# A Helical Minibinder Against a Flavoprotein Domain

The target was a flavoprotein domain-containing protein from Alphaproteobacteria, possibly a single domain of it. Its site combined helices bearing aromatic side chains with loops carrying polar and basic ones.

Target sequence: MVKNSKDKYWAWALTGSGHFFDECIDIISGLNRVDIFVSQAAEEVLRMYKKNNSLPGESRIFRDNTASAVPVGRFYQGIYHTLVMAPISSNTVAKCVYGISDNLATNVFAQAGKCRTYSICFACDTAPELESMAPKGMVKVFPRKIDLTNVKKLEKFKQTKVVDSMNGLKQEIEKREIWLKKFYS

Starting binder, 93 residues: HEHFTPEDRAILRPLLREFARGFLAAAAKLKVDIQDPDVLNVMGGLLYARLAPRDGSERFEAILLSARTEVINRVADADSEEEALRILRDIAQ

The two are predicted to dock like this:
Amino acid sequence: MVKNSKDKYWAWALTGSGHFFDECIDIISGLNRVDIFVSQAAEEVLRMYKKNNSLPGESRIFRDNTASAVPVGRFYQGIYHTLVMAPISSNTVAKCVYGISDNLATNVFAQAGKCRTYSICFACDTAPELESMAPKGMVKVFPRKIDLTNVKKLEKFKQTKVVDSMNGLKQEIEKREIWLKKFYS
Amino acid sequence: HEHFTPEDRAILRPLLREFARGFLAAAAKLKVDIQDPDVLNVMGGLLYARLAPRDGSERFEAILLSARTEVINRVADADSEEEALRILRDIAQ
């Protein structure tokens, strides 16, 4: 049975509870048909958000302590047109580039790659705007050379776009929405 | 496929044919670039869903996923769409 874009979802791997978390939730709240793959750290914050807000459509939330085979099998069935990995740490980037699938987010990335699901990754630990967020008088922490190298490796993955800012993330999502309307027309 | 027994390969071969036939049918009907990664994602998912049994074994599903992956990779890695179609016709025999 051929399905149209109305039956397709965004997949969003939402990790951490740091600076970019609230901005990512704001983007999610504006999307139609999104499933959220949430880390344990992000789970409480998302639960509180849901008390005051509705998530779009028939969105589902998959937790890191759920049997992993069920959530990622949805990629093989073609449910997801796009994966957003945002925000992700340098450690998560390293796992993705080395093919380590030891948690929900990295497992989701691996399965999306096998399925050619378009992936947008926000590597937040190497984002230039992180430096401007440091309190005045604090020592700035620069990314390690290996962290920058791993981002460059991630950029070379098939069907993968890496962004380094919240504005870059918003722009890629908008481009994807435009593409989706054309692709399914 | 280094990890598959001869028995697994006997299951794999017909599944490779089914995926190849599916991609060929889509190419003929829809006039799409079958090397487009988004076409591969969508068609791969539809064909997987059609071929997957409701109560299939984990072993069968692993072989089915392997068939899906092999066909997608061979199409994506072909030098041109014309070569990709030739590869698909060869697999579909």
């Amino acid at each position: 049975m051929v399905k149209n874009s109305k039956d397709k979802y965004w997949a969003w791997a939402l990790t951490g509870s740091g600076h970019f978390f609230d901005e990512c939730i704001d983007i999610i709240s504006g999307l139609n048909r999104v499933d959220i793959f949430v880390s344990q750290a992000a789970e409480e914050v998302l639960r509180m958000y849901k008390k005051n807000n509705s998530l779009p459509g028939e969105s589902r939330i998959f937790r890191d302590n759920t049997a992993s085979a069920v959530p990622v099998g949805r990629f093989y069935q073609g449910i997801y047109h796009t994966l957003v990995m945002a925000p992700i740490s340098s450690n998560t980037v390293a796992k993705c580039v080395y093919g380590i699938s030891d948690n929900l987010a990295t497992n989701v990335f691996a399965q999306a790659g096998k399925c050619r699901t378009y992936s947008i990754c926000f590597a937040c630990d190497t984002a230039p705007e992180l430096e401007s967020m440091a309190p005045k008088g604090m020592v700035k922490v620069f990314p390690r050379k290996i962290d920058l190298t791993n981002v460059k490796k991630l950029e070379k993955f098939k069907q993968t776009k890496v962004v380094d800012s919240m504005n870059g993330l918003k722009q890629e999502i908008e481009k994807r929405e435009i593409w989706l309307k054309k692709f399914y027309s | 496929h280094e990890h598959f027994t001869p028995e697994d390969r006997a299951i794999l071969r017909p599944l490779l044919r089914e995926f190849a036939r599916g991609f060929l049918a889509a190419a003929a009907k829809l006039k799409v670039d079958i090397q487009d990664p988004d076409v591969l994602n969508v068609m791969g998912g539809l064909l997987y869903a059609r071929l997957a049994p409701r109560d299939g074994s984990e072993r069968f599903e692993a072989i089915l996923l392997s068939a899906r992956t092999e066909v997608i990779n061979r199409v994506a890695d072909a030098d041109s769409e014309e070569e990709a179609l030739r590869i698909l016709r060869d697999i579909a025999q």

All structures and binding effects here were computed, not measured. Each mutant was built on, and compared with, the best design so far, called the parent sequence. Substitutions were always in the binder.

## Helices 2 and 3 of the binder

Leucine in place of Pro37, with histidine in place of Asp38, was predicted to be highly unfavorable. Pro37 had rested on the target's Gln159, while Asp38 had hydrogen-bonded to Gln159, paired with Arg176 and touched Trp179 and Phe183. The mutant had no reliable placement. Losing the carboxylate was a plausible cause, though the two substitutions were not separated.

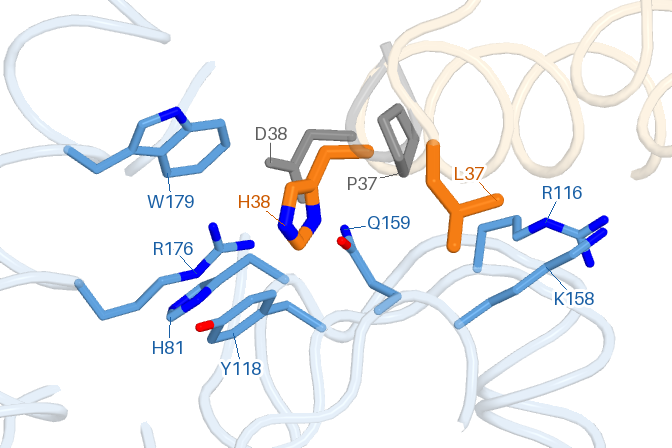
Leu37 and His38 overlaid on the parent pose near target Gln159 and Arg176, with old side chains gray, new ones orange and target residues blue. These views use one predicted model apiece and draw its polar contacts as dashes; the text goes by what most predictions agree on, which may be fewer bonds.

Phenylalanine in place of Val42, isoleucine in place of Arg68 and histidine in place of Asn73 yielded a binder expected to grip far less firmly. The original residues had met the target's Phe183, Cys115 and Arg116, respectively, the last through a hydrogen bond. With no dependable pose, the loss could not be traced to any one.

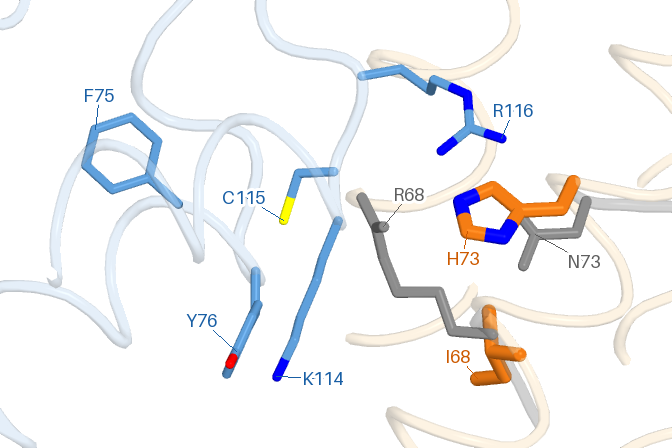
His73 and Ile68 overlaid on the parent pose near target Tyr76, Cys115 and Arg116.

Phenylalanine in place of Val39, methionine in place of Leu65 and leucine in place of Arg68 put the next mutant far below the parent sequence in predicted binding. These positions had lain against the target's Phe183, Tyr76 and Cys115. The new contacts were uncertain, but greasy replacements evidently did not guarantee a fit.

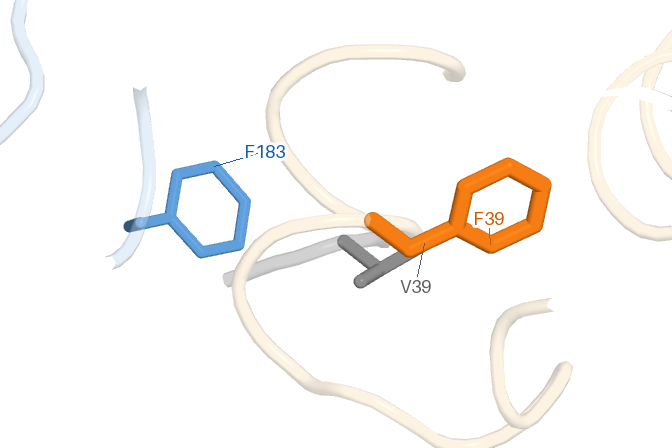
Phe39 overlaid on the parent pose beside target Phe183.

Grafting on tyrosine in place of Val39 and asparagine in place of Gly45 greatly loosened the modelled grip. Val39 had leaned on the target's Phe183, and Gly45 had grazed Tyr76, Gln77 and Gly78. Both substitutions added bulk, so crowding may explain the lack of a settled pose.

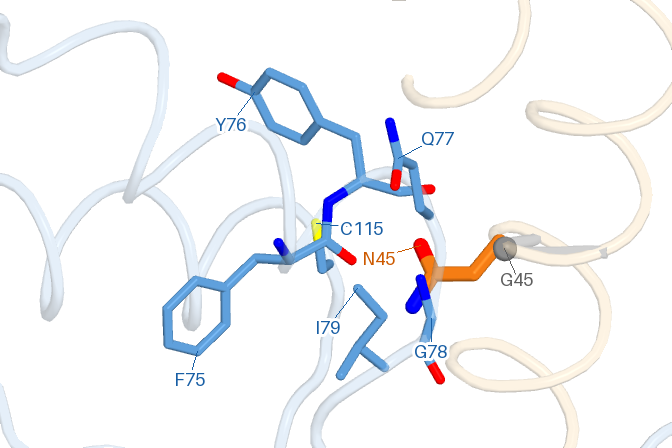
Asn45 overlaid on the parent pose near target Tyr76, Gln77 and Gly78.

With methionine in place of Leu40, aspartate in place of Asn41 and leucine in place of Ile72, computed binding strength shrank sharply. All three original residues had adjoined the target's Arg116, Leu40 only lightly. Asn41 had also touched Cys115 and hydrogen-bonded to the Tyr80 backbone. No trustworthy pose showed which change mattered.

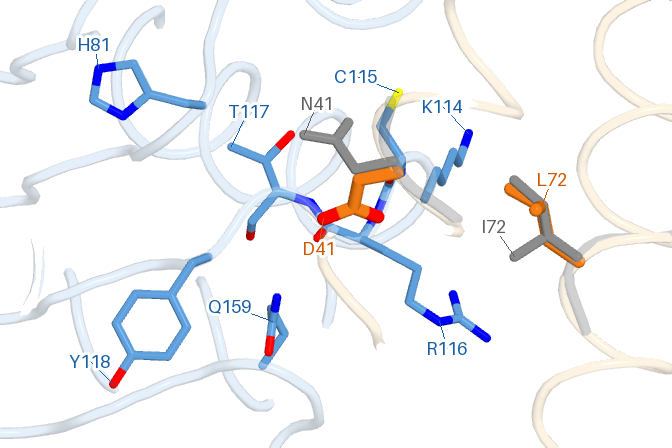
Asp41 and Leu72 overlaid on the parent pose near target Cys115, Arg116 and Thr117.

## The central face and its margins

Introduced together, phenylalanine in place of Leu46 and serine in place of Asp77 produced a clear loss in predicted binding. Leu46 had brushed the target's Met1 and Val2, and Asp77 had formed a salt bridge with Lys158. The pose became uncertain, perhaps through the added ring, the missing charge or both.

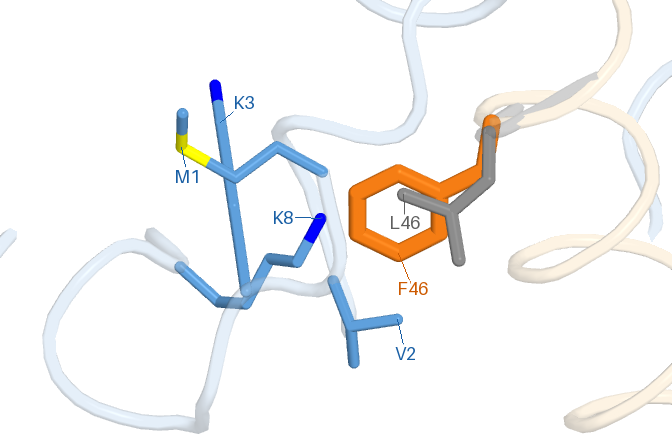
Phe46 overlaid on the parent pose near target Met1, Val2, Lys3 and Lys8.

Methionine in place of Tyr48, on its own, was computed to be strongly unfavorable. Tyr48 had packed against the target's Tyr76, and without it no convincing complex emerged. A flexible thioether was probably a poor substitute for a broad, rigid ring against another aromatic.

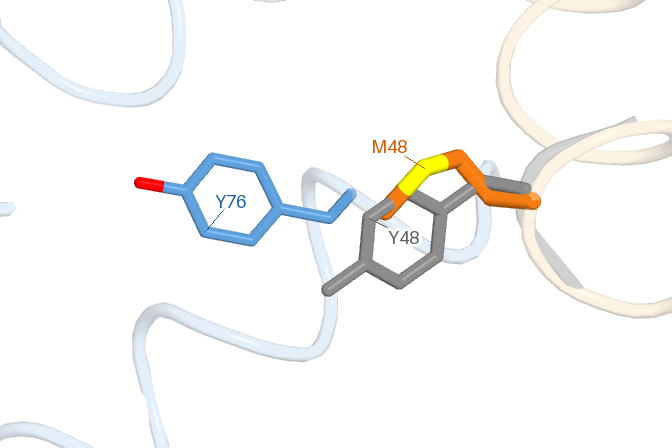
Met48 overlaid on the parent pose beside target Tyr76.

Serine in place of Gly45 gave a binder predicted to hold less firmly than the parent sequence. Glycine had only skimmed the target's Tyr76 to Gly78, yet this small addition left the pose in doubt. The sparse contact likely marked a close approach with no room for a side chain.

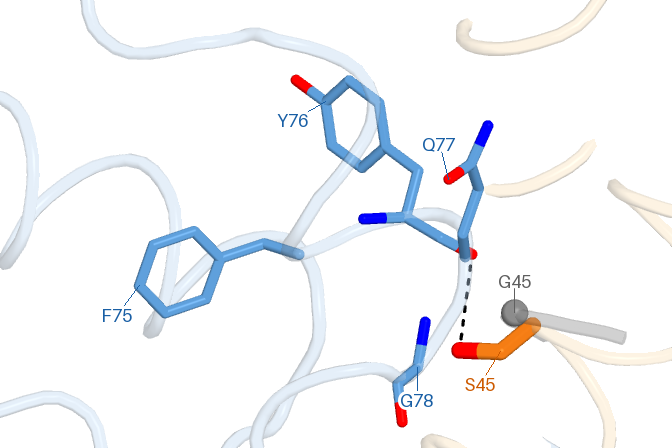
Ser45 near target Phe75, Tyr76, Gln77 and Gly78.

Arginine in place of Pro37, glutamine in place of Leu40 and glycine in place of Arg68 ranked far below the parent sequence in the predictions. The old side chains had touched the target's Gln159, Arg116 (lightly) and Cys115, and no secure pose remained. Positive charge near a basic surface, or glycine weakening helix 3, could have contributed.

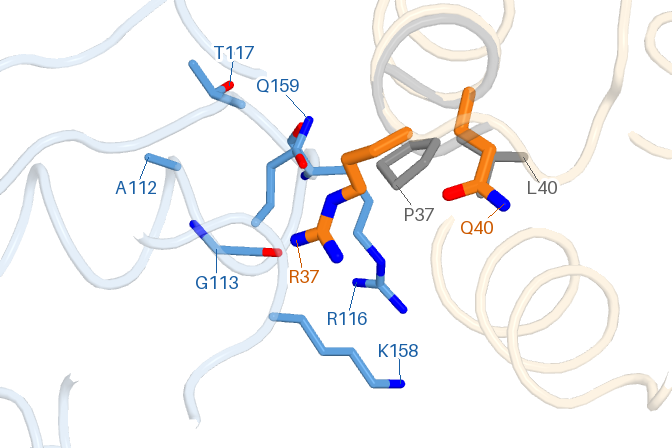
Arg37 and Gln40 overlaid on the parent pose near target Arg116, Lys158 and Gln159.

Grafted on alone, aspartate in place of Asn41 severely weakened the predicted grip, enough to account for the earlier triple mutant containing it. No reliable pose was found, although an acid beside the target's Arg116 might have seemed attractive. Aspartate has asparagine's shape but lacks its hydrogen-bond donor, which the contact with the target's Tyr80 backbone may have required.

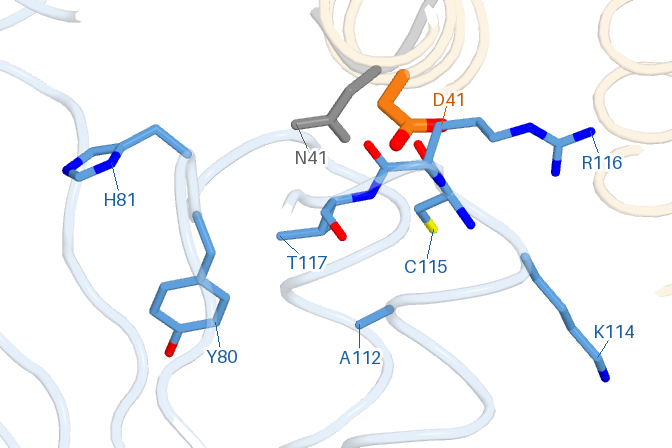
Asp41 overlaid on the parent pose near target Tyr80, Cys115 and Arg116.

## Around the target's amino terminus

For the mutant with glutamate in place of Leu46, predicted binding strength grew. Where leucine had scarcely reached the target's Met1 and Val2, glutamate packed on both and hydrogen-bonded to the Val2 backbone. Its methylenes and polar tip apparently suited an exposed chain end. Elsewhere, binder Asn41 gained contact with Thr117 and Arg68 with Tyr76, while Asp38 lost Phe183. This mutant became the parent sequence.

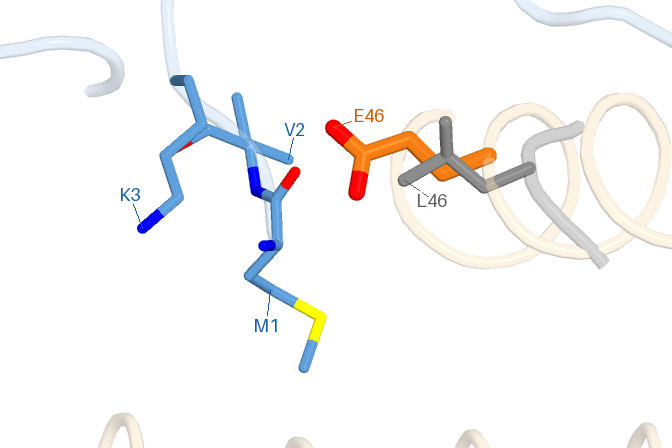
Glu46 near target Met1, Val2 and Lys3.

Introducing methionine in place of Ala26, arginine in place of Gly45 and glycine in place of Ala49 produced a large loss in computed binding. Ala26 had touched the target's Met1, whereas Ala49 had no consistent partner. The pose was unresolved, but crowding by Arg45 would agree with the serine result.

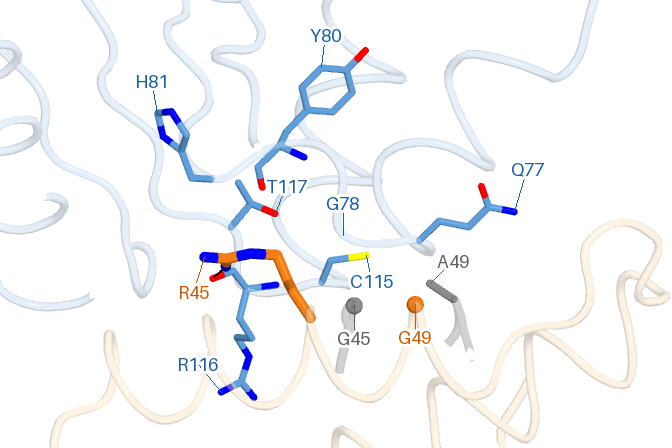
Arg45 and Gly49 near target Gln77, Gly78 and Tyr80.

Methionine in place of Arg50 had essentially no predicted effect. Arginine had only glanced off the target's Met1, and methionine made no persistent contact, suggesting that the position contributed little. The parent sequence was retained.

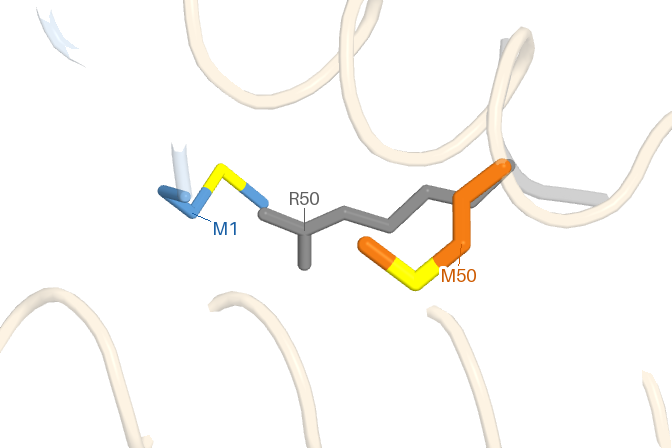
Met50 with target Met1.

## The aromatic patches and neighboring loops

Isoleucine in place of Leu65, with leucine in place of Thr69, yielded a binder expected to grip more firmly. Ile65 kept its predecessor's contact with the target's Tyr76. Thr69 had lacked a steady partner, but Leu69 reached both Tyr76 and Lys114. The wider nonpolar contact plausibly explained the gain, though neither substitution was tested alone. Both were carried forward.

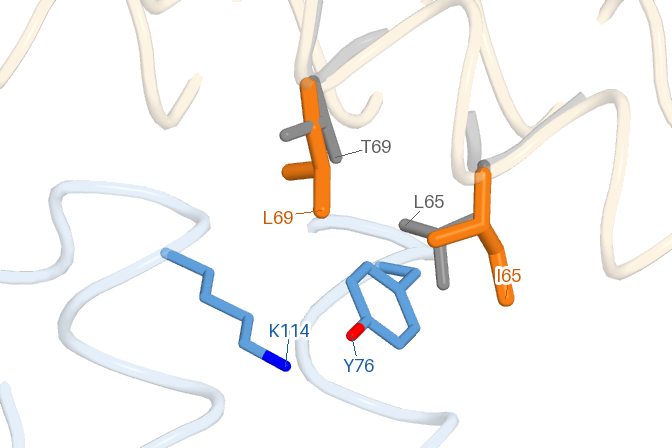
Ile65 and Leu69 near target Tyr76 and Lys114.

Glutamate in place of Leu30, leucine in place of Val42 and glutamate in place of Pro53 ranked above the parent sequence in predicted binding. Position 30 traded packing on the target's Met1 for a salt bridge with Lys3. Leu42 kept valine's contact with Phe183 and added Lys8, His81 and Tyr184, apparently filling the space better. Position 53 had no stable contact before or after.

Elsewhere, binder Ala49 met Gln77, Ile72 shifted from Arg116 to Cys115, and Asp38 lost its hydrogen bond to Gln159. All three substitutions were kept, their separate contributions unknown.

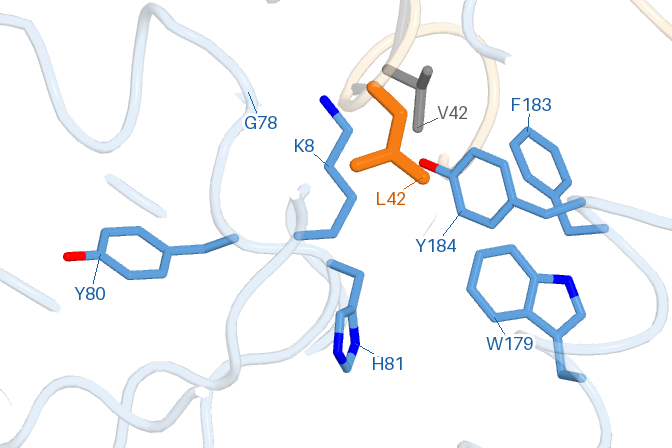
Leu42 among target Lys8, His81, Phe183 and Tyr184.

Grafting on lysine in place of Pro37 and glutamine in place of Asn41 markedly loosened the computed grip and left no credible pose. Pro37 had rested on the target's Gln159, while Asn41 had hydrogen-bonded to Thr117 and the Tyr80 backbone. Glutamine's extra methylene may have misplaced the amide, or lysine may have been repelled by nearby basic residues. The parent sequence stood.

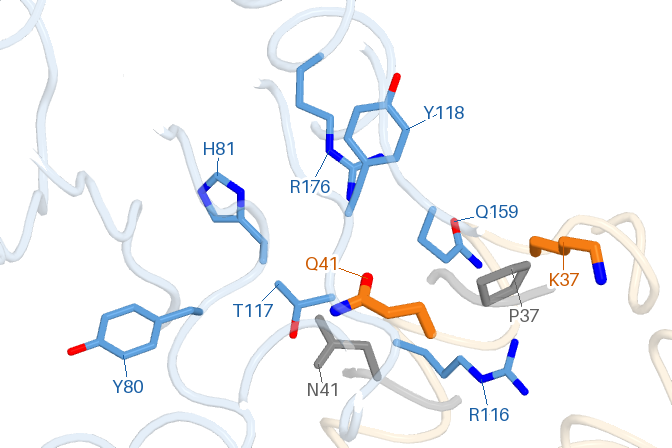
Gln41 and Lys37 near target Tyr80, Arg116, Thr117 and Gln159.

## The assembled interface

The best design carried Glu30, Leu42, Glu46, Glu53, Ile65 and Leu69. It was predicted to bind far better than the starting binder, with a confidently modelled interface.

Final sequence: HEHFTPEDRAILRPLLREFARGFLAAAAKEKVDIQDPDVLNLMGGELYARLAERDGSERFEAILISARLEVINRVADADSEEEALRILRDIAQ

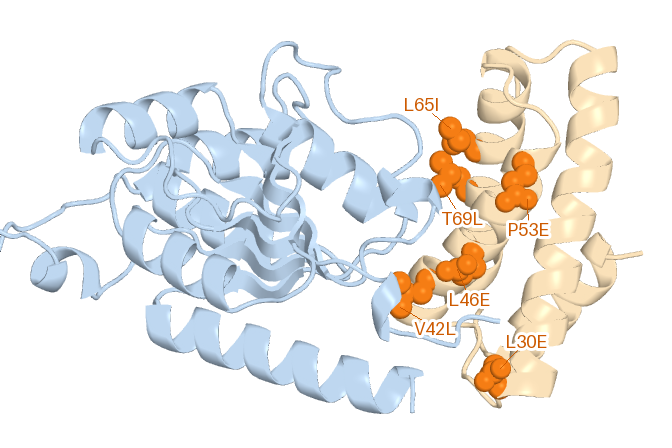
The final complex, with the target pale blue, the binder pale orange and side chains differing from the start as orange spheres.

The predictions favored a binder whose second helix carried asparagine at 41 to bond with the target's loops, glycine at 45 for close approach and tyrosine at 48 against the target's Tyr76. Medium-sized aliphatic residues suited the flanks: Val39 and Leu42 against the target's Phe183, Ile65 against Tyr76, Leu69 against Lys114 and Ile72 against Cys115.

Acids were favored opposite basic target residues, with Glu30 facing Lys3, Asp38 facing Arg176 and Glu46, in the final model, facing Lys8. Binder Pro37, Arg68 (bonded to the target's Tyr76 backbone) and Asn73 (bonded to Arg116) also seemed worth keeping, although they were changed only in combinations.

The predictions argued most directly against an acid at 41, even a small side chain at 45 and loss of the ring at 48. Aromatic residues at 39, 42 or 46 and basic ones at 37 were also disfavored, but only in company with other substitutions.